Designing a Minibinder for an SH3b Domain

A lone tyrosine stands out at this binding site, among small nonpolar residues and scattered charges. The target is an SH3b domain-containing protein from Pseudomonadota, and the binder is a helical miniprotein of 67 residues. All structures here are computed, and each verdict comes from a predicted interface rather than a measured affinity.

Target sequence: MWQRTAILILGMMAALPAAALDYQSVIEAAVLYDTPSRQGTPLYAIARGTPVETVVALDAWVKVRDSTGDLAWIEKRLLSEKRMVIVSADRATVRAQPYDAAPIVFEAERDVLLELAGPGPIGWAKVRHRDGRQGYIKALQVWGN

Starting binder: MSKEDEKALIDPSDLLELVEIYKEYNKKYDEDNIEFNRLMRKIKYSKNPEEFRKGIDELKEYIKELE

Co-folded model of the target and the binder:
């Protein structure tokens, strides 16, 4: 983002991403493809609940960006508006209140999926674990917020 | 080329099999399973197709034990 800001100073940027920054999540495990077709090359597997950023939407296919920055195509029917985040730090701490000294509710390793349950103060997000526990996580420790 | 070219070296049939395993697991188990997640991470970070295949075989063996 920051590297491309200079182009917009001289005119409009090549659009702040071609699509709106819409986060969606995967409703069931799937293979992602290099083209919007099941006849395309399978690139990788994605888990149920994984957050993705939508980049291009066609009738039945969506080009998405995952937490590593990889781009691939997924069938639109496999996406949901449910907001999820993925732990991007090696280990993240979910706390009872949004400040560093607050009691720890739980910890989560990289790739753990959490429901985005609401906003927090700047730098924090409210998340919910599948088992019902919830709390505040540093925004920098997750992707998809 | 790119990371996508490295990933494309994985046998497509293994990738499809992994997805089917994941889908079947999700139908039976709605909770996080620490061992399942550990095995999935091992597969995700495999360095070559051989490790990827071994990870899938290990995952299948674990799932049989849950029966």
């Amino acid at each position: 983002m920051w590297q491309r800001t200079a182009i917009l100073i001289l005119g409009m940027m090549a659009a702040l991403p071609a699509a709106a920054l819409d986060y969606q999540s995967v409703i069931e495990a799937a293979v992602l493809y290099d083209t919007p077709s099941r006849q395309g090359t399978p690139l990788y597997a994605i888990a149920r609940g994984t957050p993705v950023e939508t980049v291009v939407a066609l009738d039945a296919w969506v080009k998405v960006r995952d937490s590593t920055g990889d781009l691939a195509w997924i069938e639109k029917r496999l996406l949901s508006e449910k907001r999820m985040v993925i732990v991007s730090a090696d280990r993240a701490t979910v706390r009872a209140q949004p400040y560093d000294a607050a009691p720890i509710v739980f910890e989560a390793e990289r790739d753990v999926l959490l429901e985005l349950a609401g906003p927090g103060p700047i730098g924090w997000a409210k998340v919910r674990h599948r088992d019902g526990r919830q709390g505040y996580i540093k925004a920098l420790q997750v992707w998809g917020n | 080329m790119s990371k996508e070219d490295e990933k494309a070296l994985i046998d497509p049939s293994d990738l499809l099999e992994l997805v089917e395993i994941y889908k079947e697991y999700n139908k039976k188990y709605d909770e996080d399973n620490i061992e399942f997640n550990r095995l999935m991470r091992k597969i995700k970070y495999s360095k070559n197709p051989e490790e990827f295949r071994k990870g899938i075989d290990e995952l299948k063996e674990y799932i049989k034990e849950l029966e």

Mutations always refer to the binder. Each step is compared with the current lead, initially the starting design.

1. Problem: Lys7, in binder helix 1, rests against target Tyr44 and forms a salt bridge with target Asp70. What does K7M do? Solution: It is predicted to be neutral and is not kept. Methionine only grazes target Leu43, so the lost contacts appear dispensable.

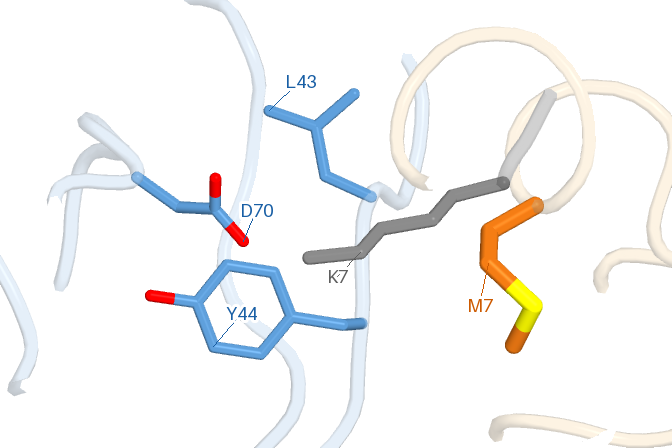
K7M near target Leu43, Tyr44 and Asp70, with the old side chain gray, the new one orange and target residues blue. Only one of the repeated predictions is pictured each time, with dashes for its possible hydrogen bonds; some don't hold up in repeat predictions, and the text doesn't count them.

2. Problem: Binder loop residue Tyr29 just brushes target Arg48. How does Y29G fare? Solution: The mutation is predicted to be beneficial and joins the current lead. The glycine backbone hydrogen-bonds to target Arg130, and binder Leu18 gains contact with target Ala45. Glycine's flexibility may let the loop settle more comfortably.

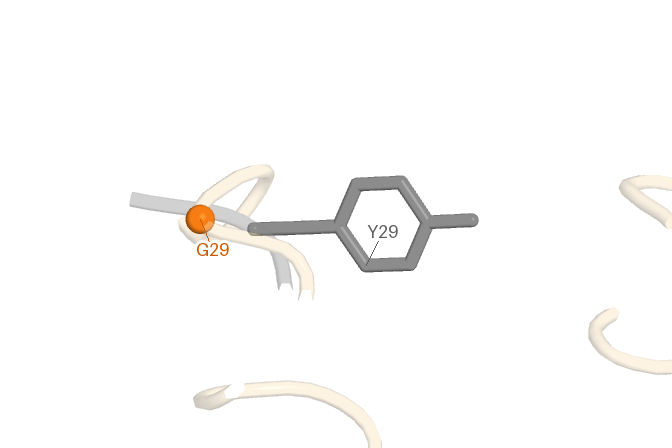
Y29G, with no target residue close enough to be drawn.

3. Problem: Binder loop residue Asp32 lies against target His129, near the like charge of target Asp131. Does removing its charge with D32N matter? Solution: The prediction is neutral, and Asp32 stays. Asparagine keeps the His129 contact and adds a hydrogen bond, suggesting that either of these similarly shaped side chains fits.

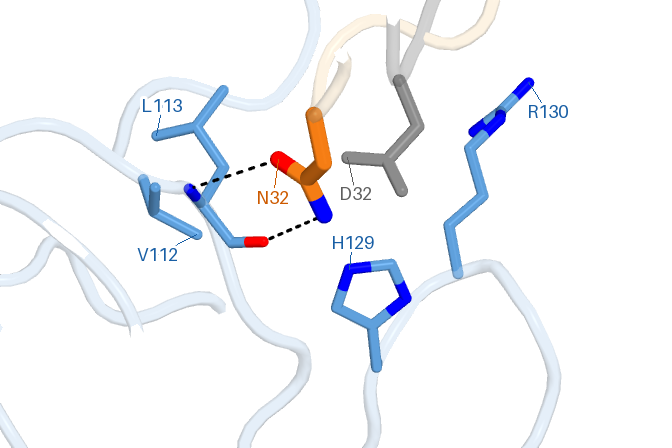
D32N beside target Val112, Leu113, His129 and Arg130.

4. Problem: Lys23, in binder helix 2, touches target Ala29 and pairs with target Glu28. What happens when K23E accompanies D32N, at the His129 contact? Solution: The pair is predicted to be deleterious and is dropped. Glu23 bonds to the Ala29 backbone and pairs with target Arg48, but loses Glu28, while Asn32 keeps only faint contacts. Since D32N alone is neutral, the charge reversal is the likelier cause.

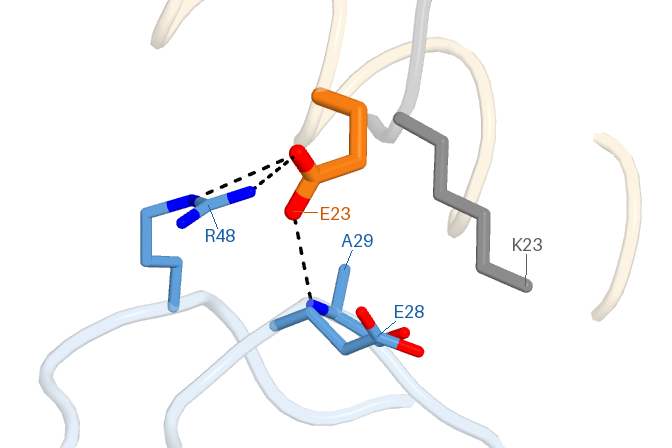
K23E near target Glu28, Ala29 and Arg48.

5. Problem: Leu18, in binder helix 2, sits against target Ala45. What comes of the larger ring in L18F? Solution: A deleterious effect is predicted, so leucine stays. Phenylalanine still meets Ala45, and binder Leu15 and Leu16 even gain contacts. The contacts do not explain this result.

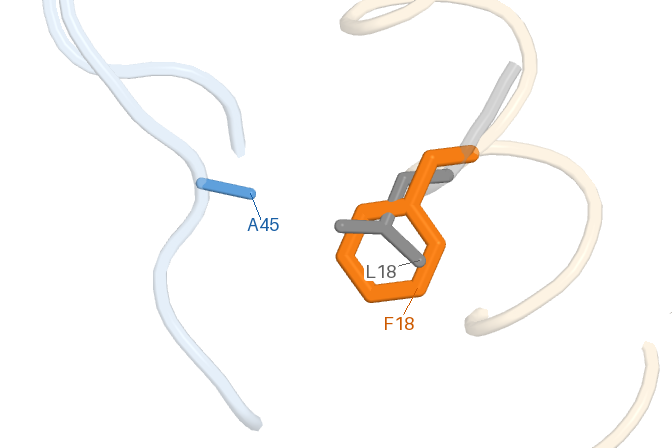
L18F beside target Ala45.

6. Problem: Arg41, in binder helix 3, pairs with target Glu109 and touches target Asp111; Arg53, in helix 4, has no lasting target contact. How do R41Q and R53K fare together? Solution: They are predicted to be strongly deleterious and are discarded. Gln41 hydrogen-bonds to the backbone of target Arg110, while Lys53 remains out of contact. Losing a positive charge beside acidic residues is a plausible cause, though neither mutation is tested alone.

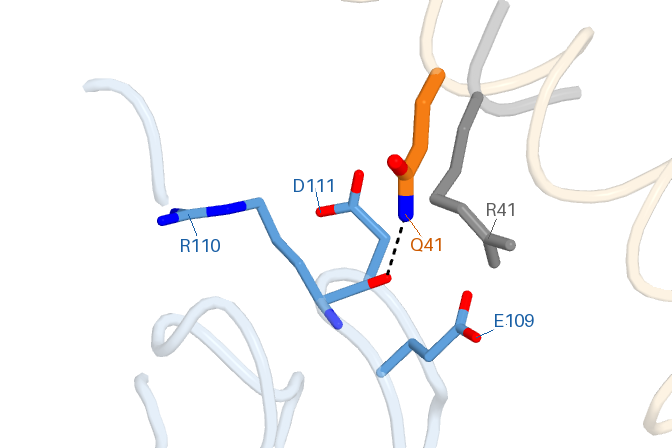
R41Q near target Glu109, Arg110 and Asp111.

7. Problem: Tyr22, in binder helix 2, covers target Ala29, Ile46 and Ala47. What follows from shrinking it with Y22N? Solution: The change is predicted to be neutral, leaving the current lead as it is. Asparagine retains only Ala29, so the ring's wider reach seems to add little.

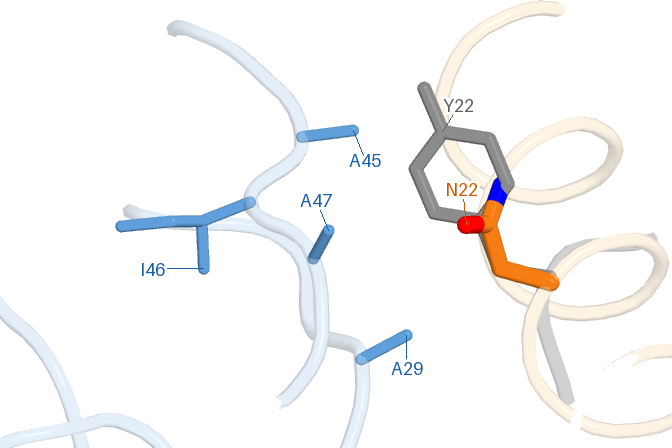
Y22N with target Ala29, Ala45, Ile46 and Ala47.

8. Problem: Val19, in binder helix 2, nestles against target Ala29, Ala30, Val31 and Ala45. What does V19Y do? Solution: It is predicted to be strongly deleterious and is rejected. The binder can no longer be placed reliably on the target, perhaps because the ring is too large for this spot.

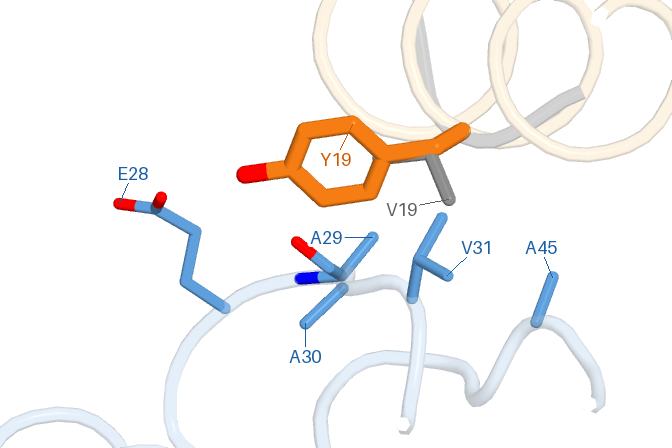
V19Y laid onto the earlier design's pose, with target Glu28, Ala29, Ala30, Val31 and Ala45.

9. Problem: At that same patch, how does V19L compare with valine? Solution: This too is predicted to be strongly deleterious, and valine remains. Leucine touches target Ala29 and Ala30 but loses Val31 and Ala45, and binder Lys23 leaves Ala29. Both replacements suggest that extra bulk keeps the helix from seating closely.

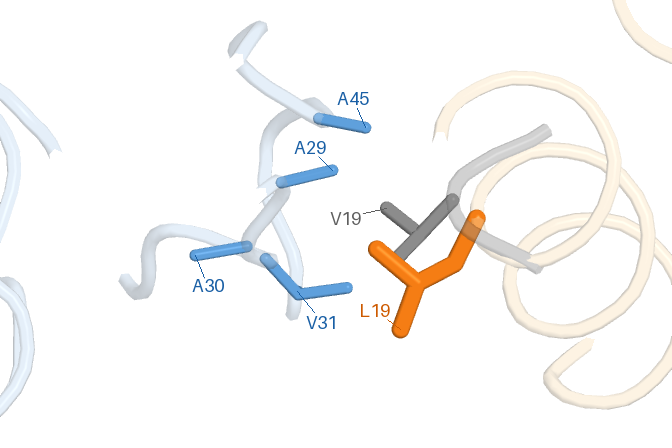
V19L against target Ala29, Ala30, Val31 and Ala45.

10. Problem: Binder loop residue Glu31 forms salt bridges with target Arg48 and Arg130. What is the effect of E31I? Solution: The prediction is deleterious, so the mutation is set aside. Isoleucine leans on Arg130, but nonpolar contact probably cannot replace charge pairing here.

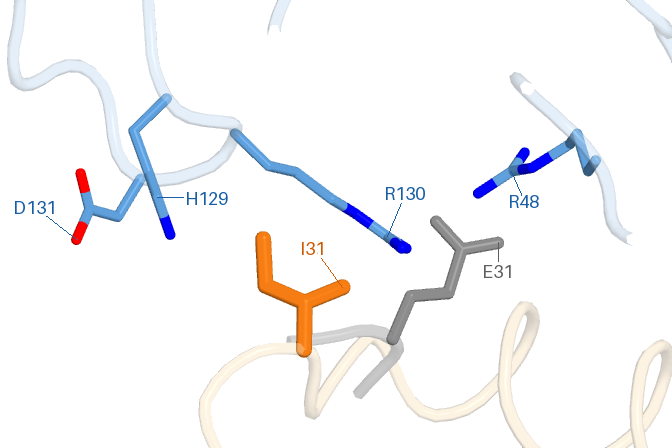
E31I near target Arg48, His129, Arg130 and Asp131.

11. Problem: Leu15, in binder helix 2, touches target Pro42, Leu43 and Tyr44. What if L15V is combined with E31Y, at the glutamate that pairs with the arginines? Solution: Together they are predicted to be deleterious, and neither is kept. Val15 adds contacts with target Val31 and Ala45, while Tyr31 lies against target Arg48 and Leu113. Binder Arg41 and Tyr45 lose their bonds to target Glu109 and Asp111, respectively. The missing negative charge fits step 10, but the share of L15V is unknown.

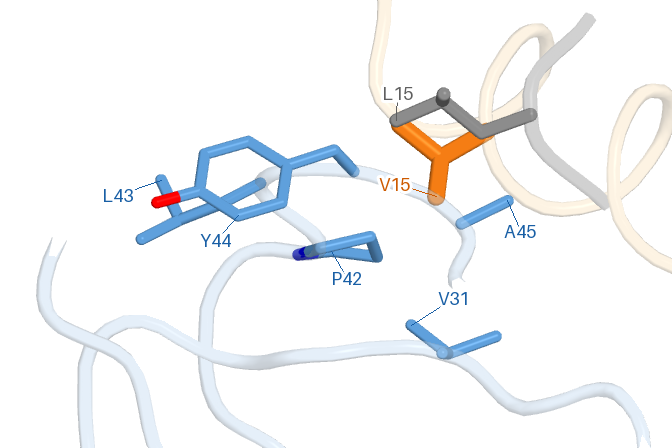
L15V with target Val31, Pro42, Leu43, Tyr44 and Ala45.

12. Problem: Binder Lys7 now only skims target Asp70, and Asn37, in binder helix 3, makes no persistent contact. How do K7M and N37L fare? Solution: The combination is predicted to be beneficial, and both enter the current lead. Met7 has no steady partner in this model, whereas Leu37 rests on target Asp111 and Val112. Binder Arg41 switches from target Glu109 to Asp111, which loses its bonds to binder Lys44 and Tyr45. Leucine's added packing is the likelier source of the gain, though K7M was neutral only in an earlier background.

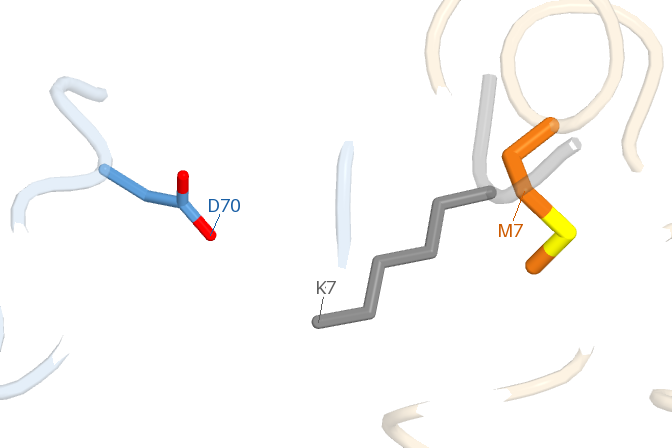
K7M near target Asp70.

13. Problem: Ile10, in the binder loop before helix 2, has no stable hold on the target. What does I10R bring? Solution: A beneficial effect is predicted, and the mutation is carried forward. Arginine hydrogen-bonds to the backbone of target Leu43, while binder Lys44 gains contact with target Tyr44 and a hydrogen bond to Thr68. A long polar side chain can presumably satisfy a strand's backbone as isoleucine cannot.

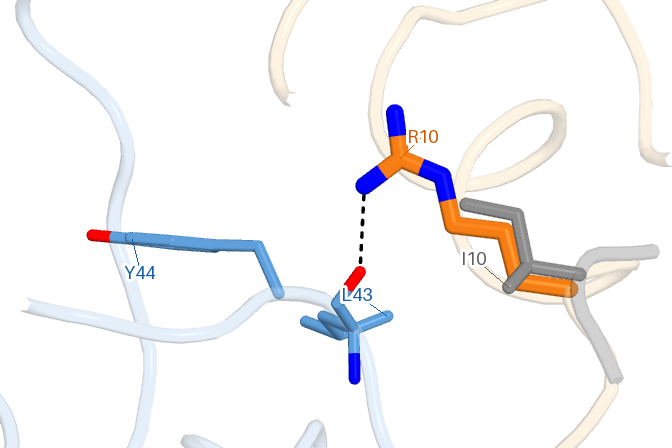
I10R beside target Leu43 and Tyr44.

14. Problem: Binder Tyr22 now touches target Ala29 and Ala45. What happens with Y22R? Solution: It is predicted to be strongly deleterious, so tyrosine stays. Arginine pairs with target Glu28, bonds to the Ala29 backbone and approaches the like charge of Arg77. The binder shifts, pulling Met7 and Leu15 off target Tyr44, and Pro12 off target Pro42. Since asparagine was tolerated, arginine's length and charge are likelier culprits than loss of the ring.

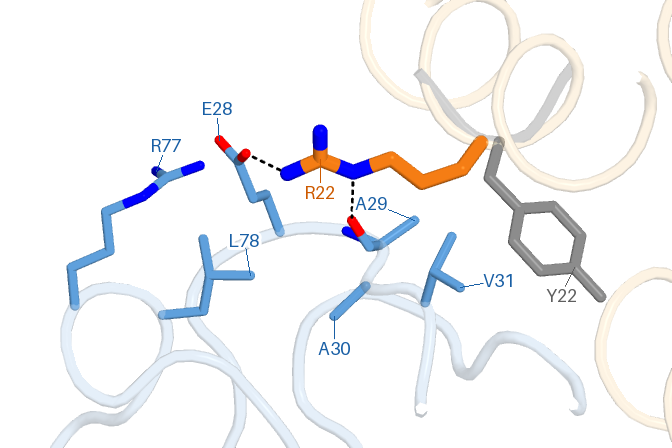
Y22R with the old binder laid onto the new pose, near target Glu28, Ala29, Ala30, Val31, Arg77 and Leu78.

15. Problem: Binder Leu18 meets target Ala45, while binder Asp32 touches target Val112 and hydrogen-bonds to His129. How do L18M and D32E fare? Solution: The prediction is strongly deleterious, and both are dropped. Met18 keeps Ala45, but Glu32 makes only glancing contact, and binder Arg10 loses its backbone bond. Glutamate may be too long for this niche, although either mutation could be responsible.

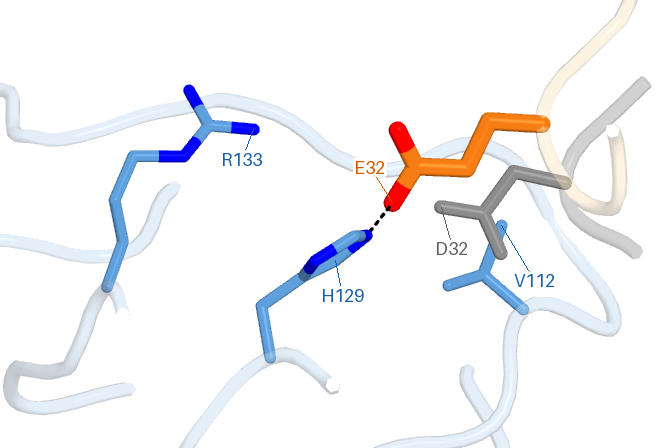
D32E near target Val112, His129 and Arg133.

16. Problem: Binder Leu37 lies against target Asp111. What does the polar substitution L37Q do? Solution: It is predicted to be strongly deleterious and is not adopted. Glutamine scarcely reaches target Val112, binder Arg10 loses its backbone bond, and binder Leu15 and Tyr22 leave target Ala45. With step 12, this suggests that a nonpolar residue here helps seat the whole binder.

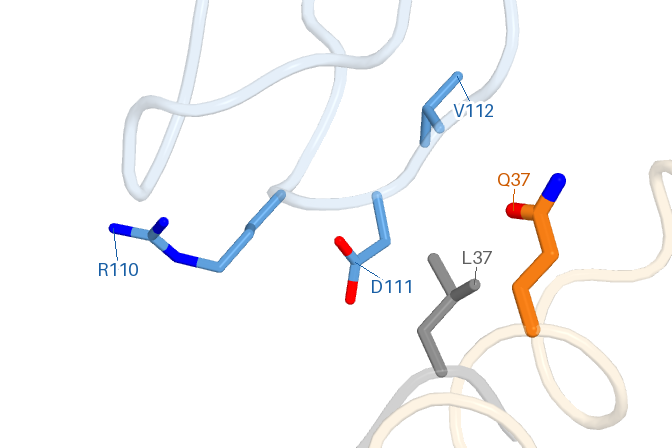
L37Q with target Arg110, Asp111 and Val112.

The best design is the one from step 13, carrying K7M, I10R, Y29G and N37L. It is predicted to be far better than the start, with a confidently modelled interface.

Final binder: MSKEDEMALRDPSDLLELVEIYKEYNKKGDEDNIEFLRLMRKIKYSKNPEEFRKGIDELKEYIKELE

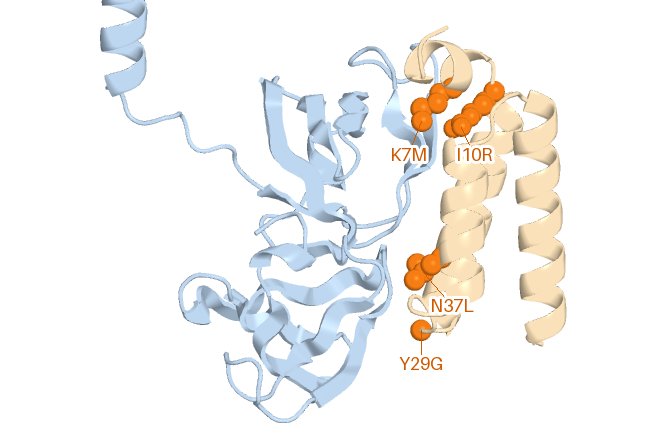
The final complex, with the target pale blue, the binder pale orange and the side chains that differ from the start as orange spheres.

The predictions favor a close, nonpolar fit of binder helix 2 against target Ala29 to Val31 and Pro42 to Ala45, with compact valine at binder position 19 and leucines retained at 15 and 18. Around this core, they favor arginine at binder position 10 for the target Leu43 backbone, glycine at 29, and leucine at 37 beside target Asp111. Glutamate at binder position 31 suits target Arg48 and Arg130, and a short polar residue at 32 suits target His129. Less certainly, positive charges are preferred at binder positions 23 and 41. The changes the predictions disfavor on the binder are extra bulk at 19, phenylalanine at 18, arginine at 22, loss of the acid at 31 and glutamine at 37.